The target was the NUDIX-family ADP-ribose pyrophosphatase YjhB from Streptomyces zagrosensis: MSLAEGCSSTLKTSASALLQSQDMKTVLMLQARYGDKKWRLPGGRRTEGETLGQAAERCLLRETGLERHVWQALVLDSRTREAEPTKGEGLHVVFYGGFFTKEKGQPLILPESASDSYGAIALIRYDQLSDHCTPLTMRRVDHARRAQRLRQGIPLLTNGHYE

The starting design was a 68-residue minibinder: SNIEILEVDVEKDPKSDGDYYYVYIAYLDDGVEKYVVITFRLKDGVLTQIGDPEYPPRETFDLYTDNF

The predicted pose of the binder on its target:
Amino acid sequence: MSLAEGCSSTLKTSASALLQSQDMKTVLMLQARYGDKKWRLPGGRRTEGETLGQAAERCLLRETGLERHVWQALVLDSRTREAEPTKGEGLHVVFYGGFFTKEKGQPLILPESASDSYGAIALIRYDQLSDHCTPLTMRRVDHARRAQRLRQGIPLLTNGHYE
Amino acid sequence: SNIEILEVDVEKDPKSDGDYYYVYIAYLDDGVEKYVVITFRLKDGVLTQIGDPEYPPRETFDLYTDNF
């Protein structure tokens, strides 16, 4: 192990995807199966070798069954030890995943690949986020929604190139 | 068996019937990584464990401790 590896702190990076109904009043979310049982955007930790967008796409597919390419970052959120003293520091990106259209008469089905992590999938009303989410999640979703509506997303680059 | 604690995270969730604490622990059990979540409620100065410990898989544990 190199000295840099033994002395360095690995920055945790993660990504999620915001997918919303056509009327822009609801957002696709998943309910945690363990712990606080609160609702979250599809997403998760980046693994070695992926871009943040690839992490969001992988988690979205695993957790919802949806194949999407994401290229528009809406929110970059830095987590610091001061605000979260029991957690590591990190960076989280919320990507725009586009519109989600629920087929009439068909319930949303949680994929079996997601059942180890989540207990439910639903379209959640933005005006009910405080009843479903942690304050952190609610703030992230609210800011991502605003960024999308105001067309204030951030270009997504990989090694300095447009994706 | 030999237990080594790797990481402890605590999430507080104030509710009408008390303050809930979700304690997330990553540990080694004879060298095998394992993950547990233990839920407590603090009400009127009394700390009570709520339910049995839960044992999520690694990917699930990371979701709860990193981003959500």
């Amino acid at each position: 192990m190199s000295l840099a590896e033994g002395c360095s702190s690995t920055l945790k990076t993660s990504a999620s995807a915001l997918l919303q109904s056509q009327d822009m009043k609801t957002v696709l979310m998943l309910q945690a199966r363990y712990g606080d049982k609160k609702w979250r955007l599809p997403g998760g930790r980046r693994t070695e070798g992926e871009t943040l967008g690839q992490a969001a796409e992988r988690c979205l597919l695993r957790e919802t069954g949806l194949e999407r390419h994401v290229w528009q970052a809406l929110v970059l959120d830095s987590r610091t030890r001061e605000a979260e003293p029991t957690k590591g520091e990190g960076l989280h990106v919320v990507f725009y995943g586009g519109f989600f259209t629920k087929e009439k008469g068909q319930p949303l089905i949680l994929p079996e690949s997601a059942s180890d992590s989540y207990g439910a999938i639903a379209l959640i009303r933005y005006d009910q986020l405080s009843d479903h989410c942690t304050p952190l999640t609610m703030r992230r979703v609210d800011h991502a929604r605003r960024a999308q509506r105001l067309r204030q997303g951030i270009p997504l680059l990989t090694n300095g190139h447009y994706e | 068996s030999n237990i080594e604690i790797l990481e402890v995270d605590v999430e507080k969730d104030p509710k009408s019937d008390g303050d809930y604490y979700y304690v997330y622990i990553a540990y080694l059990d004879d060298g095998v990584e394992k993950y547990v979540v233990i839920t407590f409620r603090l009400k009127d100065g009394v700390l009570t464990q709520i339910g049995d410990p839960e044992y999520p898989p690694r990917e699930t544990f990371d979701l709860y401790t990193d981003n959500f």

The site on the target was rich in basic residues, including Lys12, Lys38, Arg40, Arg45, Arg62 and Lys87. It also offered the rings of Tyr34 and Tyr118, the hydroxyl of Ser117, and a glycine stretch at Gly43 and Gly44. The binder approached it with two strands, a loop leading into a short helix, and its C-terminal tail. All structures and outcomes here were computed, with each effect judged at the predicted interface, and none was measured.

## Mutant 1: T60I, N67D

Predicted binding was weaker with T60I and N67D. The binder's helical Thr60 had hydrogen-bonded to target Ser117, and its tail residue Asn67 to target Ser14. Isoleucine has no hydroxyl and aspartate lacks the amide donor, so either bond may have suffered, but the mutant could not be placed reliably.

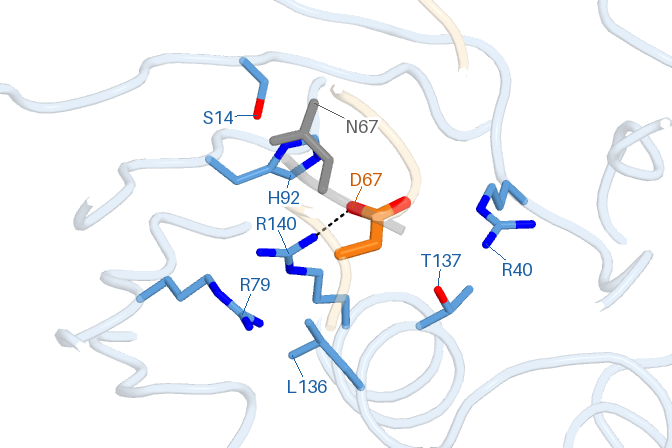
N67D near target Ser14, Arg40 and His92, with the old side chain gray, the new one orange and target residues blue. Only one of the repeated predictions is pictured each time, with dashes for its possible hydrogen bonds; the text goes by what most predictions agree on, which may be fewer bonds.

## Mutant 2: Y64Q, N67E

Together, Y64Q and N67E were expected to reduce affinity. Binder Tyr64 had rested against target Ala32, Tyr34 and Arg40 while hydrogen-bonding to nearby backbone. Losing that ring was a plausible cost, though the binding geometry was uncertain and N67E may have contributed.

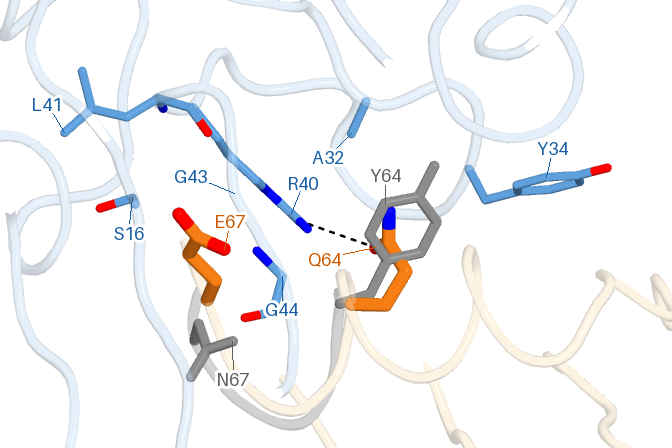
Y64Q and N67E among target Ala32, Tyr34, Arg40 and Gly43.

## Mutant 3: V8E, P56V, T60I

With V8E, P56V and T60I, the modelled interaction got weaker. Binder Val8 had only grazed the target, whereas Pro56 and Thr60 both lay against target Tyr34. Disturbing that patch was one possible cause, with no dependable structure to confirm it.

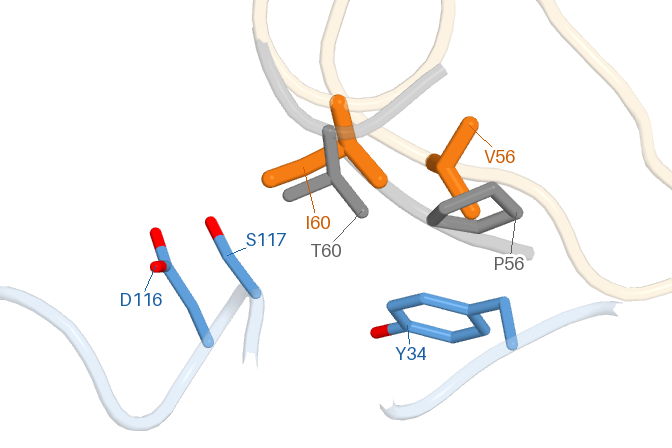
T60I and P56V beside target Tyr34, Asp116 and Ser117.

## Mutant 4: L63V

L63V left predicted binding about the same. The smaller hydrophobic side chain still reached target Tyr118 from the helix, which may explain the tolerance. Some tail contacts disappeared, while binder Tyr24 gained a hydrogen bond to the backbone of target Asp36.

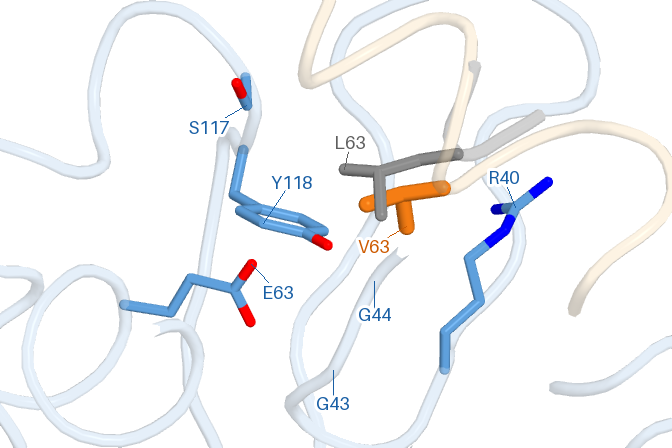
L63V near target Glu63, Ser117 and Tyr118.

## Mutant 5: Y55W, E59F, D66Q

The combination of Y55W, E59F and D66Q had little effect on expected affinity. Binder Glu59 had formed a salt bridge with target Arg62, and binder Asp66 with target Lys12 and Arg45. Neither replacement held a lasting contact, and the new tryptophan only brushed target Tyr34. The binder sat differently, and these contacts did not explain why the losses were tolerated.

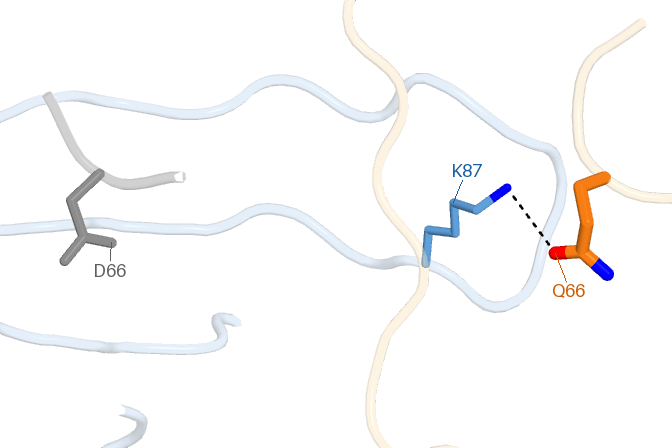
D66Q near target Lys87, with the earlier binder laid onto the mutant's pose.

## Mutant 6: D13N, E54K

Pairing D13N with E54K weakened the modelled interaction. The binder's Asp13 and Glu54 had formed salt bridges with target Lys38 and Lys37, respectively. Neutralizing one acid and reversing the other probably suited this basic loop poorly, although the mutant's placement was unresolved.

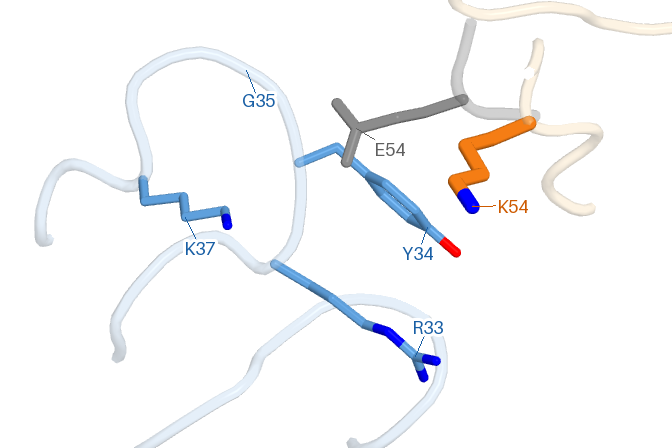
E54K beside target Tyr34, Gly35 and Lys37.

## Mutant 7: V8A

Expected affinity hardly moved with V8A. On the binder's first strand, valine had skimmed target Thr86, and alanine skimmed target Lys87. The side chain apparently contributed little.

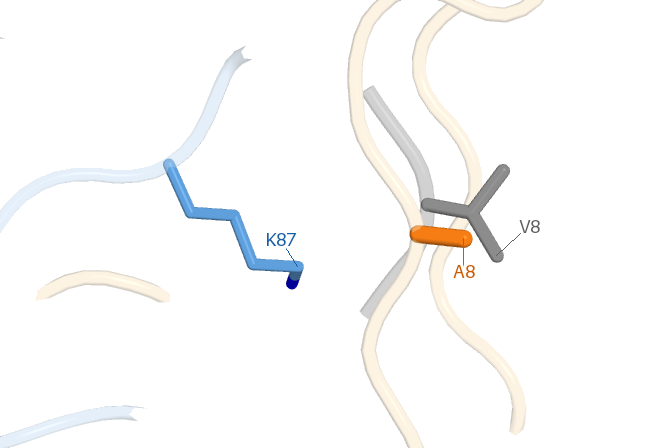
V8A next to target Lys87.

## Mutant 8: E11D

After E11D, the modelled interaction was essentially unchanged. The shorter acid kept the strand's salt bridge to target Lys87 and no longer lay close to target Glu84. Binder Asp9 gained contacts while the tail lost some, perhaps evening things out. The starting sequence remained the working design.

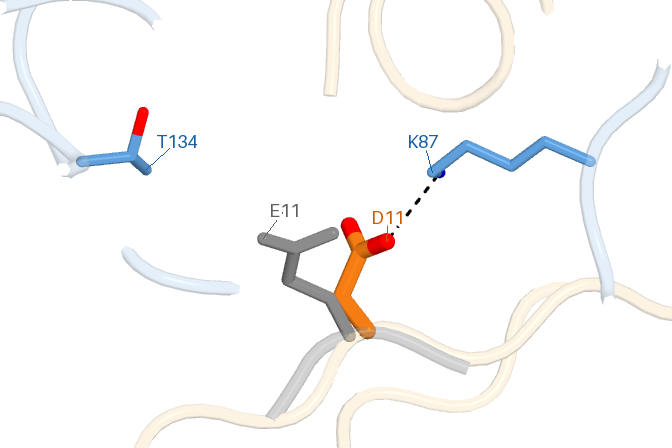
E11D with target Lys87 and Thr134.

## Mutant 9: D13E, T65P

D13E and T65P together were expected to enhance affinity. Binder Glu13 preserved the salt bridge to target Lys38. In the tail, Thr65 had made only glancing contacts, but proline settled against target Gly43 and His92 as the binder shifted. That packing seemed the likelier source of the gain, though neither mutation was tested alone. Both entered the working design.

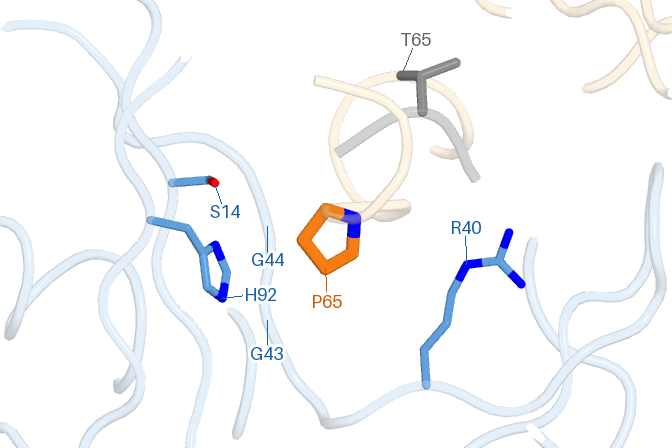
T65P near target Gly43 and His92, with the earlier binder laid onto the mutant's pose.

## Mutant 10: F61A

F61A made predicted binding stronger. The helical phenylalanine had scarcely met target Arg45, and alanine made no persistent contact, so direct interactions did not explain the gain. Removing bulk may have let the tail adjust: binder Pro65 now touched target Arg40, and binder Phe68 reached target Ser14. The mutation was carried forward.

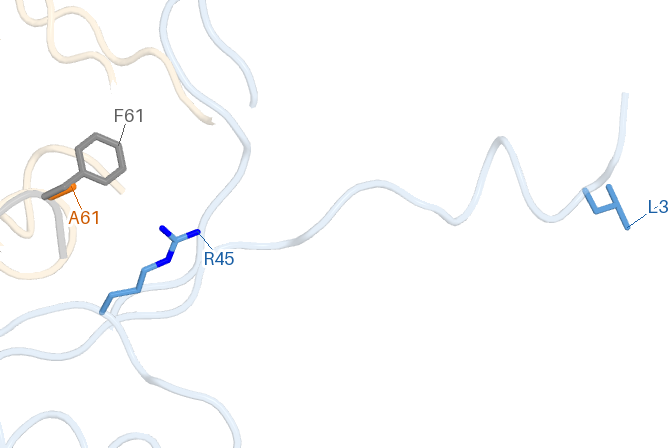
F61A near target Leu3 and Arg45.

## Mutant 11: P14K, T60P, A61F

With P14K, T60P and A61F, predicted binding was far weaker. Binder position 14 stayed off the interface, while Pro60 lost threonine's hydrogen bond and packing with target Ser117. The binder shifted and other helix contacts broke. A61F also undid the previous gain, so this mutant could not separate the causes.

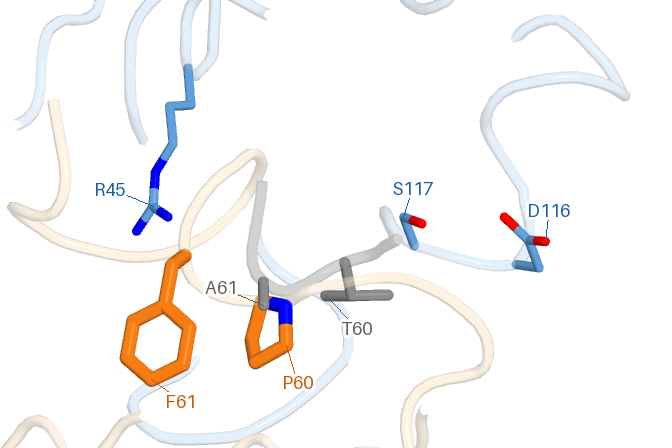
T60P and A61F with target Arg45, Asp116 and Ser117.

## Mutant 12: L42Y, P57T, E59N

The modelled interaction got weaker with L42Y, P57T and E59N. Binder position 42 had no lasting contact either way. P57T traded packing against target Tyr34 and Asp116 for a hydrogen bond to the latter, and E59N removed the salt bridge to target Arg62. Either could have mattered, as could the contacts lost along the binder's first strand.

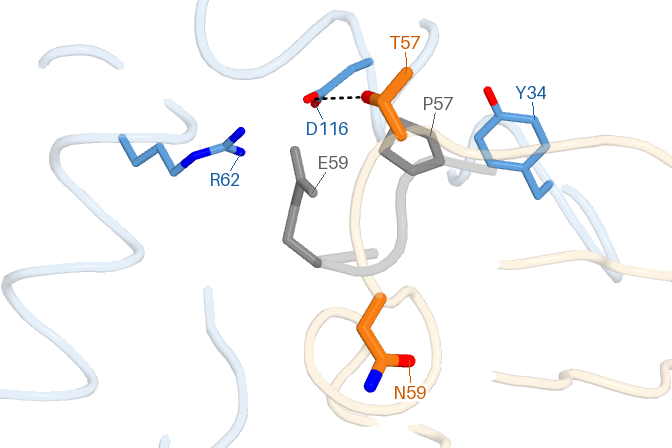
P57T and E59N near target Tyr34, Arg62 and Asp116.

## Mutant 13: T60P

On its own, T60P was expected to reduce affinity sharply. Its contact with target Ser117 vanished again, as did the backbone hydrogen bond between binder Asp62 and target Arg45. Proline lacks both a hydroxyl and a backbone NH, so it probably removed an anchor and distorted the helix. This alone could have accounted for mutant 11.

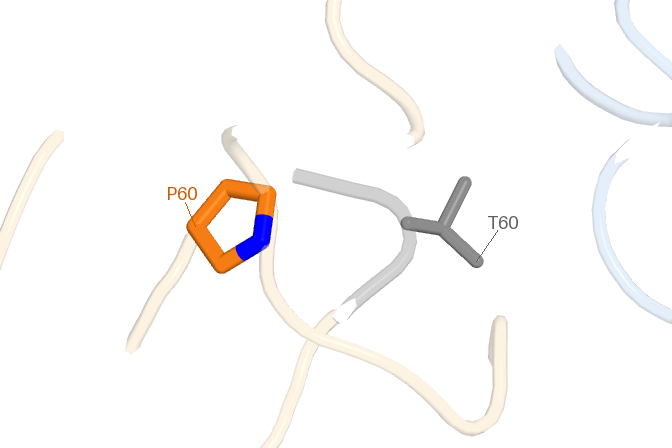
T60P, with the earlier binder laid onto the mutant's pose.

## Mutant 14: E13K, P56L, P65F

E13K, P56L and P65F made the modelled interaction much weaker. No trustworthy arrangement emerged, but the old contacts suggested reasons. Lysine replaced the acid facing target Lys38, leucine altered the packing against target Tyr34, and phenylalanine may have been too large beside target Arg40 and Gly43.

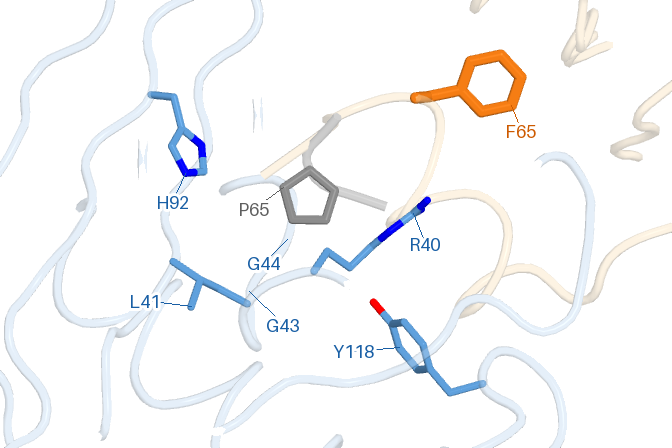
P65F laid onto the earlier design's pose, near target Arg40, Gly43 and His92.

## Mutant 15: E13D, L63D, P65V

Predicted binding grew stronger with E13D, L63D and P65V. Binder Asp13 kept the bridge to target Lys38. Binder Leu63 had leaned on target Arg62 and Tyr118; aspartate stayed against that ring and added a salt bridge to the arginine and a hydrogen bond to target Ser117, plausibly outweighing repulsion from target Glu63. Binder Val65 lay against target Ser14 and Gly44 instead of Arg40 and Gly43. Credit could not be divided, and all three joined the working design.

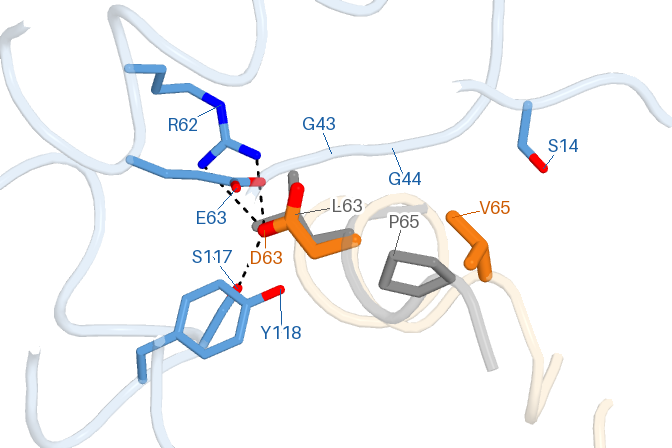
L63D and P65V among target Ser14, Gly44, Arg62, Ser117 and Tyr118.

## Mutant 16: E7M, Y22I

E7M with Y22I made no appreciable difference to expected affinity. Binder Met7 gave up the salt bridge to target Lys12 but still lay along target Lys87, and binder Ile22 covered target Gly35 and Asp36 as tyrosine had. The retained packing may have sufficed. Neither mutation was kept.

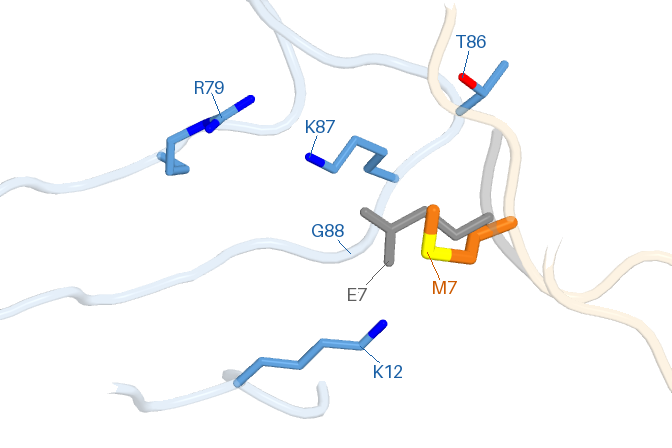
E7M near target Lys12, Lys87 and Gly88.

## Mutant 17: E54F, P56Y, D63Y

Introducing E54F, P56Y and D63Y was expected to reduce affinity greatly. Binder Glu54 and Pro56 had both met target Tyr34, and binder Asp63 had paired with target Arg62. The aromatic rings may have crowded these surfaces while removing useful charge, but the complex was too uncertain to show this.

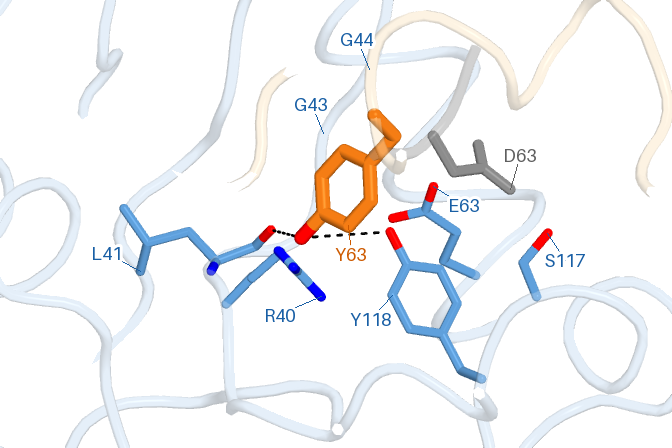
D63Y among target Arg40, Glu63, Ser117 and Tyr118.

## Mutant 18: V65Q

V65Q weakened predicted binding. Glutamine hydrogen-bonded to the backbone of target Leu41 and touched target His92, but gave up valine's packing against target Ser14 and Gly44. The binder's first strand also lost contacts. A compact nonpolar side chain seemed to suit this spot better than a long polar one.

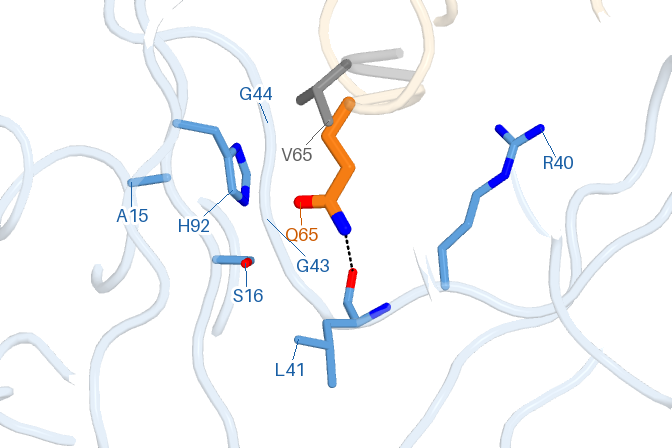
V65Q near target Leu41, Gly44 and His92.

## Mutant 19: Y22R, Y64I

With Y22R and Y64I, the modelled interaction became far weaker. Binder Tyr64 had nestled among target Ala32, Tyr34, Arg40, Ser117 and Tyr118, making hydrogen bonds to backbone that isoleucine's side chain cannot form. Y22R also put positive charge near a basic loop. Both were plausible costs, and the mutant had no reliable placement.

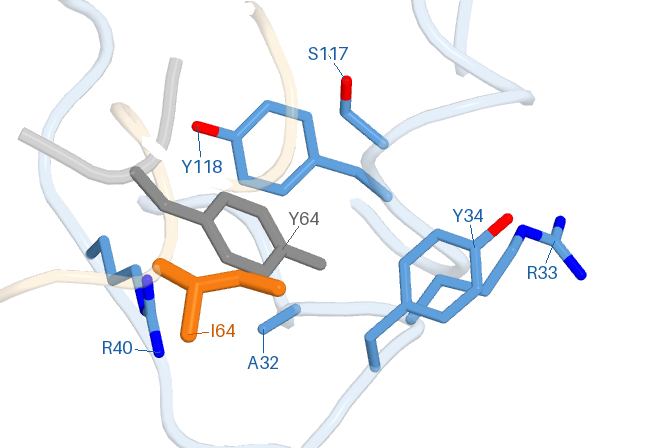
Y64I laid onto the earlier design's pose, among target Ala32, Tyr34, Arg40 and Tyr118.

## What the target favored

The best design was mutant 15, which differed from the start by F61A, L63D and T65V and had a confidently modelled interface and far stronger predicted binding: SNIEILEVDVEKDPKSDGDYYYVYIAYLDDGVEKYVVITFRLKDGVLTQIGDPEYPPRETADDYVDNF

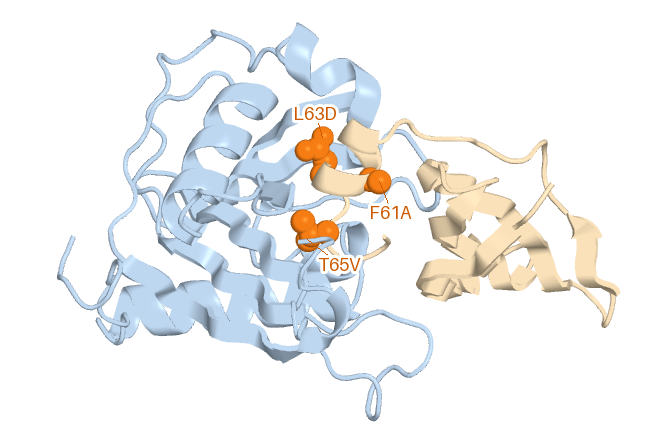
The final complex, with the target pale blue, the binder pale orange and side chains that differ from the start as orange spheres.

The predictions favored a binder whose helix and tail carried the interface: threonine at 60 to hydrogen-bond with target Ser117, acids at 62 and 63 facing target Arg45 and Arg62, and tyrosine at 64 beside target Tyr34 and Arg40. They preferred alanine to phenylalanine at binder position 61, and a compact nonpolar residue at 65. Single mutations supported the choices at 60, 61 and 65, while the rest relied on contacts or combined mutations.

Around this core, the favored designs kept an acid at binder position 13 for target Lys38, and prolines at 56 and 57 against target Tyr34. Binder positions 7, 8, 11 and 22 tolerated some change. The predictions argued against proline at 60 and glutamine at 65 and, less directly, against replacing Tyr64, adding bulky rings at close contacts, or facing the target's basic loop with positive charge.